Q: What chemical problem does this site on a bacterial MaoC family dehydratase pose?

A: A binder has to satisfy the backbone hydrogen bonds of an exposed strand edge and cover the largely nonpolar helical surface beside it, with charged side chains nearby. Every structure and outcome here is computed rather than measured, with effects drawn from comparing predicted interfaces.

Q: The target sequence is: MTAPTSTSLVGTELPDLHPDEVTRATLALFAGASGDHNPIHIDTDAARAAGFDDVLAHGMLSMAFLGRLVTSWVPLGAVRSLKARFSAMTPVHARPHCTGRVTAVEQGADGELLARIALAVRLADGTLTVRGEAVVAADSLPTT

The starting minibinder is: MEIEVLIAEKVKVDEDKNEVTIKYFKGEKQKTKTYKLDRVNAFKLEGNYTIKDMEGEFFFVGKDNLEEIKKLIKQ

This is the structural model for those sequences.
């Protein structure tokens, strides 16, 4: 007998997310709200002096996009971890594309079934800016 | 290089002590941190309420804690 349970989830591509364009206003408001005032995110002259074409997003803005992506699938209370590694800068005016794919379903210490989800953020040109991973309660995921 | 966002289970503001206490999970362990209010920033970001400390840790805060986190958000 094969259990038709959450282990059939592996390989599932979860609904994606297209956040709004990262505008200069987006970056300014995030800098004020977060307290991260590094001028490379705010001041075009400073960004160019540092060797960039223009201002670029805080890495934590990309984490926020991933948080929004994950909470579009499950309630926040079902999230057990959310981690990311940054691999490229997100420039101003980017239109990021956020995706998730279930890579594993495994039993946690309390017998809870956990889904491991590979996350990615890409620019319109295909550049991978963030590679991440979420672990969520498997029974919280939407069925296809 | 790798960043982890923590999920706040419970947030409690003590205005008399000028403090906020965050209960959260890290792995299987429940942990608690307490901050003076001027040592954190609280804001709404992409649909989630967030608390950031001075060390760069981020906590996502769920709907059950909205009344408490609104005490932190500067208007």
């Amino acid at each position: 007998m094969t259990a038709p349970t959450s282990t059939s989830l592996v390989g599932t591509e979860l609904p994606d997310l297209h956040p709004d364009e990262v505008t200069r206003a987006t970056l300014a408001l995030f800098a004020g709200a977060s307290g991260d005032h590094n001028p490379i995110h705010i001041d075009t002259d400073a960004a160019r002096a540092a060797g960039f074409d223009d201002v670029l997003a805080h890495g934590m803005l990309s984490m926020a996009f991933l948080g929004r992506l994950v909470t579009s699938w499950v309630p926040l209370g079902a999230v057990r971890s959310l981690k990311a590694r940054f691999s490229a800068m997100t420039p101003v005016h980017a239109r990021p594309h956020c995706t998730g794919r279930v890579t594993a379903v495994e039993q946690g210490a309390d017998g809870e079934l956990l889904a491991r989800i590979a996350l990615a953020v890409r620019l319109a040109d295909g550049t991978l800016t963030v590679r991440g991973e979420a672990v969520v309660a498997a029974d919280s995921l939407p069925t296809t | 290089m790798e960043i982890e966002v923590l999920i706040a289970e419970k947030v409690k503001v003590d205005e008399d002590k000028n403090e906020v206490t965050i209960k959260y999970f890290k792995g299987e362990k429940q942990k608690t941190k307490t901050y003076k209010l001027d040592r954190v920033n609280a804001f709404k970001l992409e649909g989630n309420y967030t608390i950031k400390d001075m060390e760069g840790e981020f906590f996502f805060v769920g709907k059950d804690n909205l009344e408490e986190i609104k005490k932190l958000i500067k208007q």

In the first round, what comes of leucine in place of the binder's Val5?

A: It is predicted to destabilize the complex. Valine, in the first strand, rests on the target's Met63 and makes a backbone hydrogen bond with its Leu82. Leucine keeps both and adds packing on Leu82, but the binder's Phe60 loses that same residue, and its Lys52 leaves the target's Ser34. The larger side chain may crowd its neighbours. Valine stays.

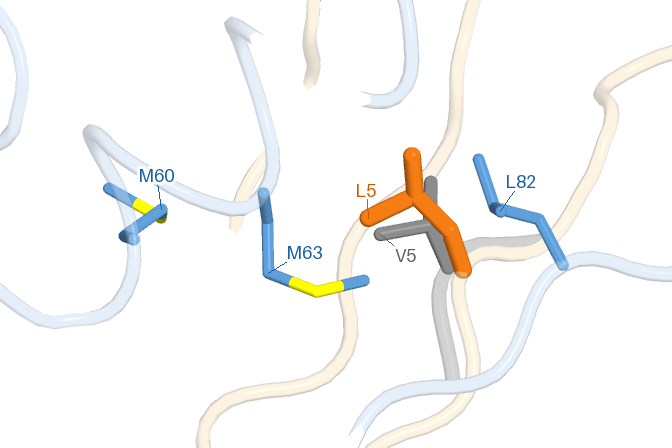
Leucine in place of Val5 near target Met60, Met63 and Leu82, with the old side chain gray, the new orange and the target's residues blue. Dashes in these pictures mark polar contacts in a single prediction; the text counts only contacts that most of the models share.

Q: And valine in place of the binder's Ile3?

A: The predicted stability is essentially unchanged. Both residues touch the target's Phe86 and pair through the backbone with its Ala84, so isoleucine's extra carbon seems to contribute little. The parent sequence, meaning the best so far, keeps isoleucine.

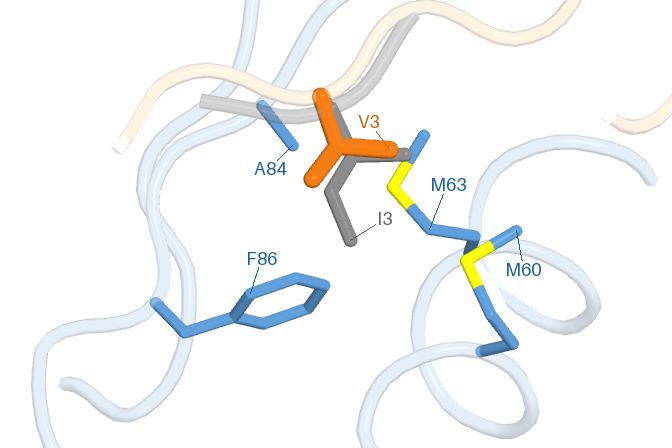
Valine in place of Ile3, with target Met60, Met63, Ala84 and Phe86.

Q: What about glutamine in place of the binder's Glu28?

A: The model sees no real difference. This loop position lies against the target's Ala109 either way, which suggests that the charge matters little in this pose. Glutamate is retained.

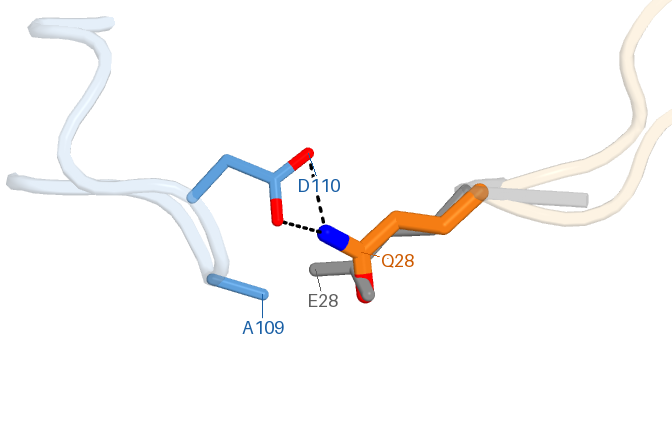
Glutamine in place of Glu28, with target Ala109 and Asp110.

Q: How does tryptophan in place of the binder's Glu46 fare?

A: Destabilization is predicted. From its loop, glutamate lies along the target's Ala64, Phe65 and Arg68 and forms a salt bridge with the arginine. Tryptophan still touches Arg68 and reaches the target's Thr26 and Leu61, but cannot pair with the charge. That is a plausible cause, although contacts shift elsewhere too. The substitution is dropped.

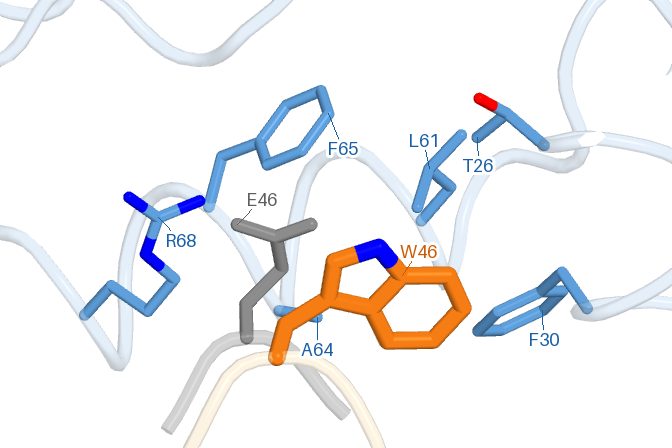
Tryptophan in place of Glu46, with target residues including Thr26, Leu61 and Arg68.

Q: What follows from tyrosine in place of the binder's Phe58?

A: This substitution is predicted to stabilize the complex. Either ring, in the sixth strand, sits on the target's Met60, and the binder's Val5 now reaches that methionine as well. No hydrogen bond to the target appears for the hydroxyl, so the contacts explain the gain only partly. Tyr58 enters the parent sequence.

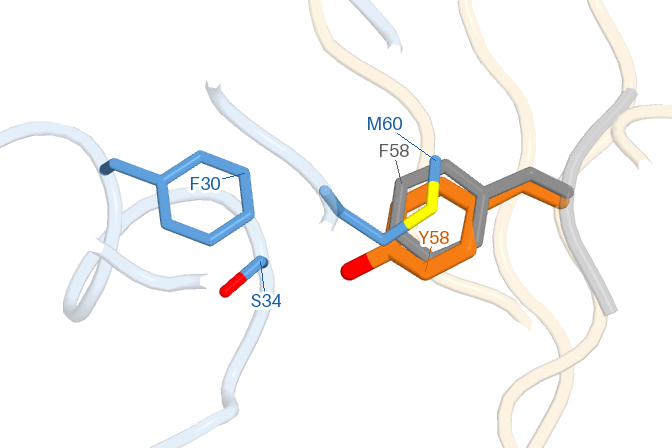
Tyrosine in place of Phe58, with target Phe30, Ser34 and Met60.

Q: Suppose the binder takes leucine in place of Val5, tryptophan in place of Glu46 and isoleucine in place of Tyr58 together?

A: The combination is predicted to destabilize the complex severely. No reliable binding arrangement emerges, so there are no new contacts to read. The old residues covered the target's Met60 and Met63 and paired with its Arg68. The first two substitutions were each unfavorable alone, but isoleucine's share is unknown. None is kept.

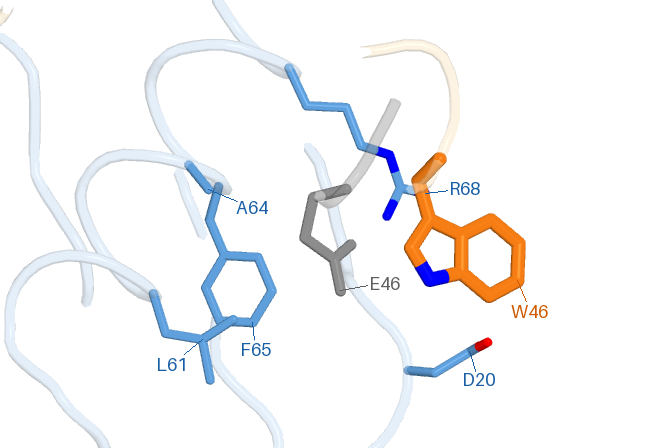
Tryptophan in place of Glu46, with the variant laid onto the earlier design's pose near target Leu61, Ala64, Phe65 and Arg68.

Q: What does methionine in place of the binder's Phe43 do?

A: The complex comes out less stable in the prediction. Phenylalanine, in the fourth strand, spans the target's Phe30, Ala33 and Ser34, while methionine holds only the latter two. A flat, rigid ring probably covers this helical patch better than a flexible chain. Phenylalanine remains.

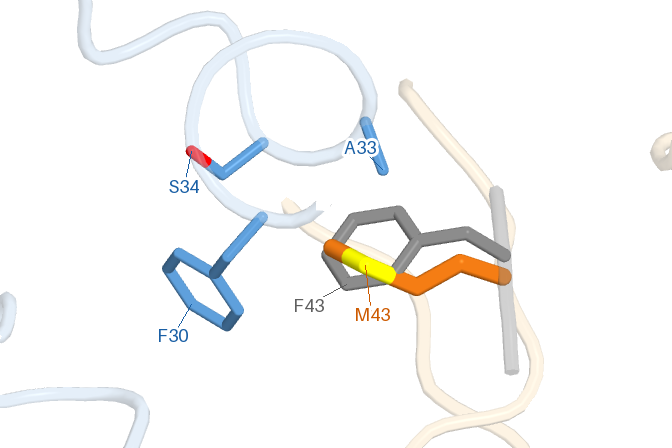
Methionine in place of Phe43, with target Phe30, Ala33 and Ser34.

Q: And isoleucine in place of the binder's Glu46?

A: It is expected to destabilize the complex. Isoleucine keeps contact with the target's Ala64 and Phe65 and adds its Leu61, but the salt bridge to its Arg68 disappears. Nonpolar contact apparently does not repay that loss, and the parent sequence stands.

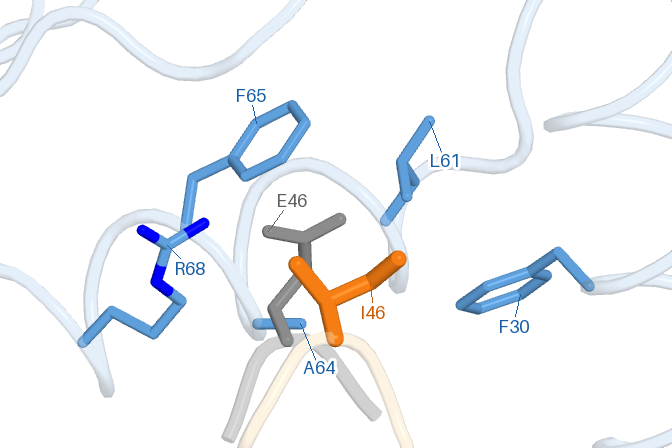
Isoleucine in place of Glu46, with target residues including Leu61, Ala64, Phe65 and Arg68.

Q: What about alanine in place of the binder's Glu46?

A: Predicted stability falls here too. Alanine only grazes the target's Leu61, Ala64 and Arg68, with no salt bridge, and the binder's Leu45 slips off Ala64. Since a small residue also suffers, bulk alone is unlikely to explain this position. Alanine is discarded.

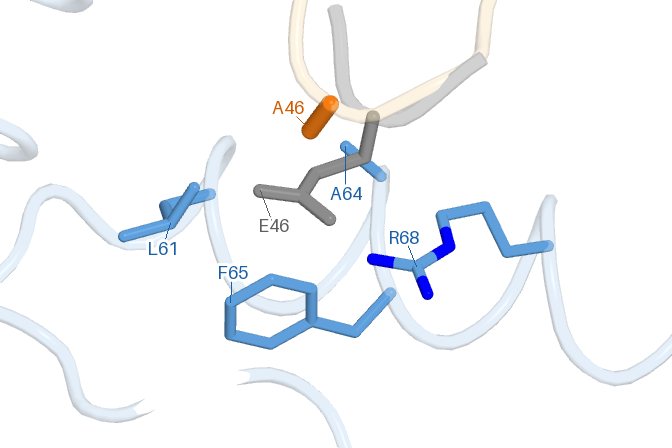
Alanine in place of Glu46, with target Leu61, Ala64, Phe65 and Arg68.

Q: And phenylalanine in place of the binder's Glu46?

A: Again the model predicts destabilization. The ring settles on the target's Thr26, Phe30 and Leu61, abandoning glutamate's partners, including Arg68. Every replacement tried here removes the charge pair, which makes it the likeliest common cause. Glutamate stays.

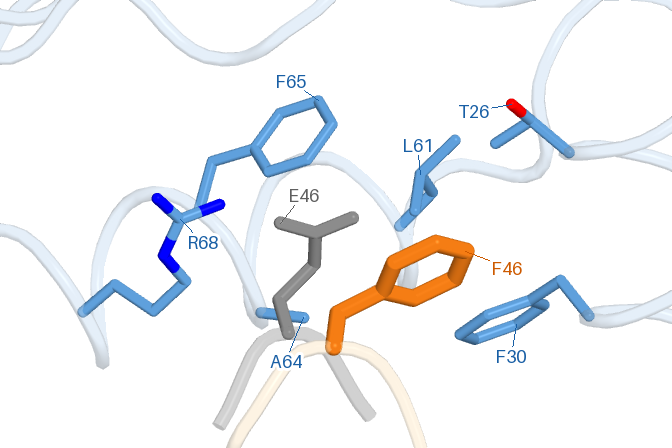
Phenylalanine in place of Glu46, with target residues including Thr26, Phe30, Leu61 and Arg68.

Q: What happens when the binder has histidine in place of Glu2, phenylalanine in place of Val5 and phenylalanine in place of Tyr58?

A: A large destabilization is predicted. Glutamate, in the first strand, lay against the target's Lys83 and Arg85, whereas histidine merely brushes its Ala84. The two phenylalanines keep their predecessors' contacts, including those with the target's Met60. Losing an acid beside basic residues may hurt, as may crowding at position 5, but this round cannot separate the causes. All three are dropped.

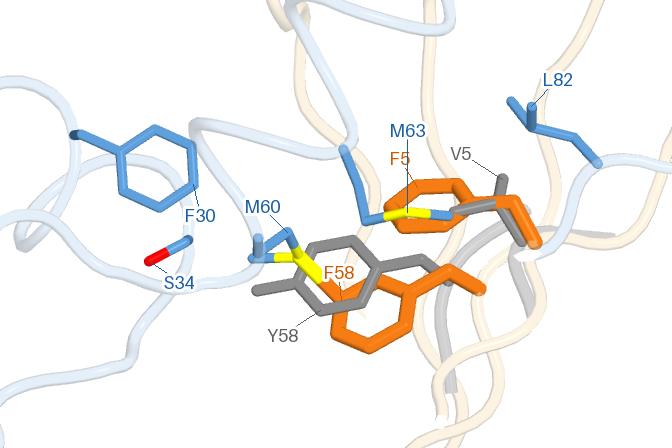
Phenylalanine in place of both Val5 and Tyr58, with target Phe30, Ser34, Met60, Met63 and Leu82.

Q: How does methionine in place of the binder's Ile3 turn out?

A: The complex is predicted to gain stability. Methionine preserves the backbone bond to the target's Ala84 and the contact with its Phe86, and extends to its Met60 and Met63. The binder's Met1 also gains a backbone hydrogen bond with Phe86, and its Glu2 a salt bridge with the target's Arg85. A long, unbranched chain seems to fill space that isoleucine and valine cannot reach. Met3 is carried forward.

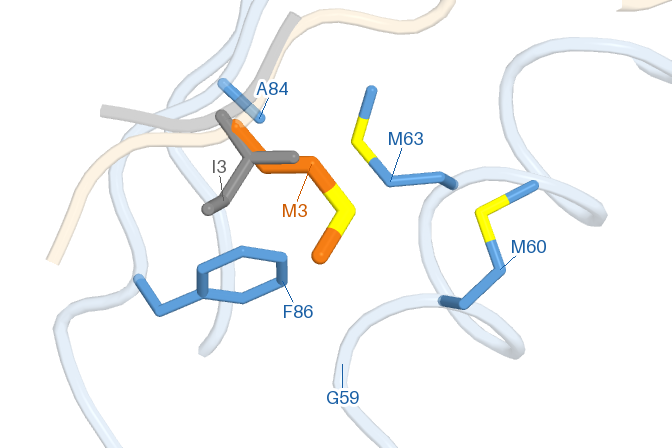
Methionine in place of Ile3, with target Gly59, Met60, Met63, Ala84 and Phe86.

Q: What about phenylalanine in place of the binder's Tyr58, on its own?

A: The reversal is predicted to destabilize the complex. In this parent sequence, tyrosine touches the target's Phe30 and Met60, while phenylalanine touches only Met60. The binder's Val5 and Phe60 also lose that methionine, so tyrosine may help seat the surrounding nonpolar cluster. It is retained.

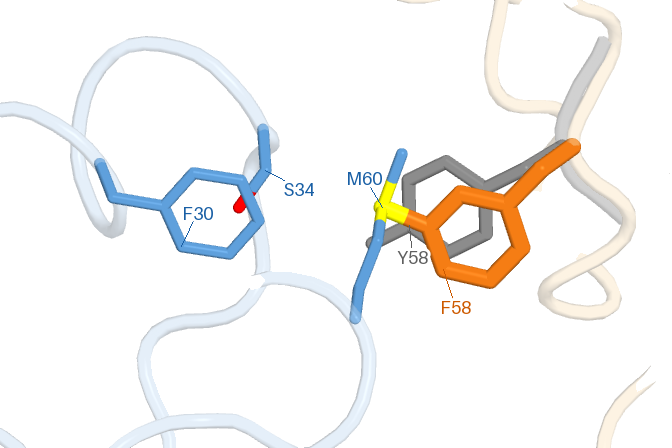
Phenylalanine in place of Tyr58, with target Phe30, Ser34 and Met60.

Q: And leucine in place of the binder's Asn48?

A: Predicted stability holds about level. Asparagine, in the fifth strand, hydrogen-bonds to the backbone of the target's Ala64, and leucine instead lies over its Gly67. The polar and nonpolar contacts appear to be an even trade. The parent sequence keeps asparagine.

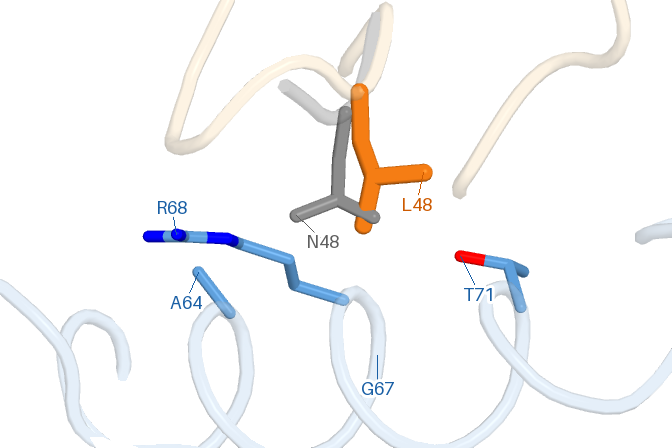
Leucine in place of Asn48, with target Ala64, Gly67, Arg68 and Thr71.

Q: What if the binder combines glycine in place of Leu6, tyrosine in place of Phe25 and leucine in place of Asn48?

A: Together they are predicted to stabilize the complex. Position 6, in the first strand, has no lasting target contact before or after. Tyrosine, in the second strand, meets the target's Arg80, where phenylalanine had no stable partner, and leucine makes the same trade as before. The binder's Glu28 moves from the target's Ala109 to a backbone bond with Arg80, and its Glu4 gains a hydrogen bond to the target's Ser81. Leucine alone was neutral, so the gain seems to need at least one of the others, though neither is isolated. All three join the parent sequence.

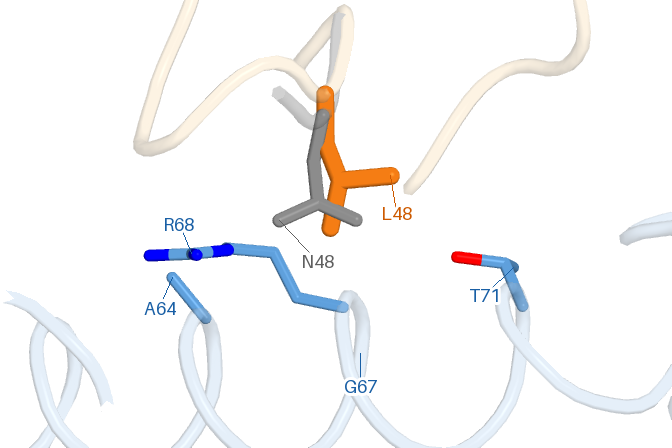
Leucine in place of Asn48 in the combined variant, with target Ala64, Gly67, Arg68 and Thr71.

Q: What comes of serine in place of the binder's Asp53?

A: No appreciable change is predicted. Neither side chain engages the target consistently from this spot in the fifth strand, which probably explains the indifference. Aspartate stays.

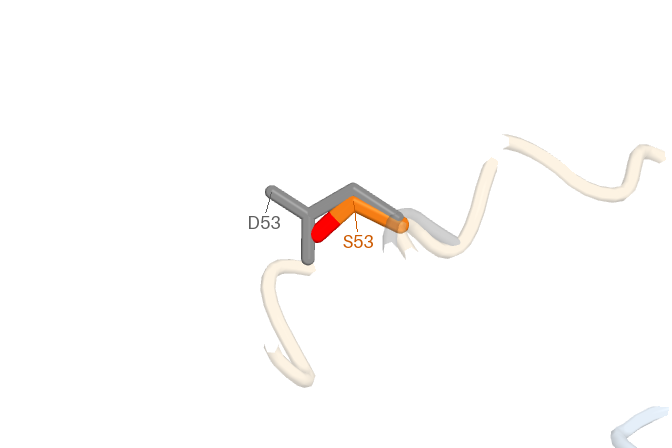
Serine in place of Asp53, with no target residue close enough to be drawn.

Q: Which design is best overall?

A: The one carrying Met3, Gly6, Tyr25, Leu48 and Tyr58. It is predicted to form a far more stable complex than the starting design, and its interface is modelled with confidence.

Its sequence is: MEMEVGIAEKVKVDEDKNEVTIKYYKGEKQKTKTYKLDRVNAFKLEGLYTIKDMEGEYFFVGKDNLEEIKKLIKQ

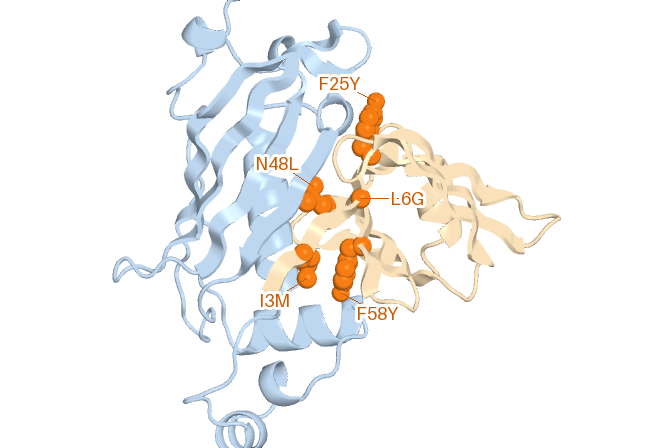
The whole final complex, with the target pale blue, the binder pale orange and the side chains that differ from the start as orange spheres.

Q: So what does this target want from a binder?

A: The predictions favor an edge strand whose positions 1, 3 and 5 pair through the backbone with the target's Phe86, Ala84 and Leu82. Position 3 does best with a long, flexible methionine and position 5 with a compact valine, both resting on the target's Met60 and Met63. The binder's Tyr58 and Phe60 complete that cluster, while an aromatic ring at position 43 covers the target's Ala33 and Ser34.

Around this core, they favor glutamate at binder position 46, facing the target's Arg68. The binder's Glu2 and Glu28 end up paired with the target's Arg85 and Arg116, and its Tyr25 lies on Arg80, though their separate contributions are unestablished. Binder positions 48 and 53 tolerate the alternatives tried.

The predictions argue against enlarging the binder's Val5, exchanging its Phe43 for methionine, removing the hydroxyl of its Tyr58, or giving up the salt bridge at position 46 for nonpolar contact.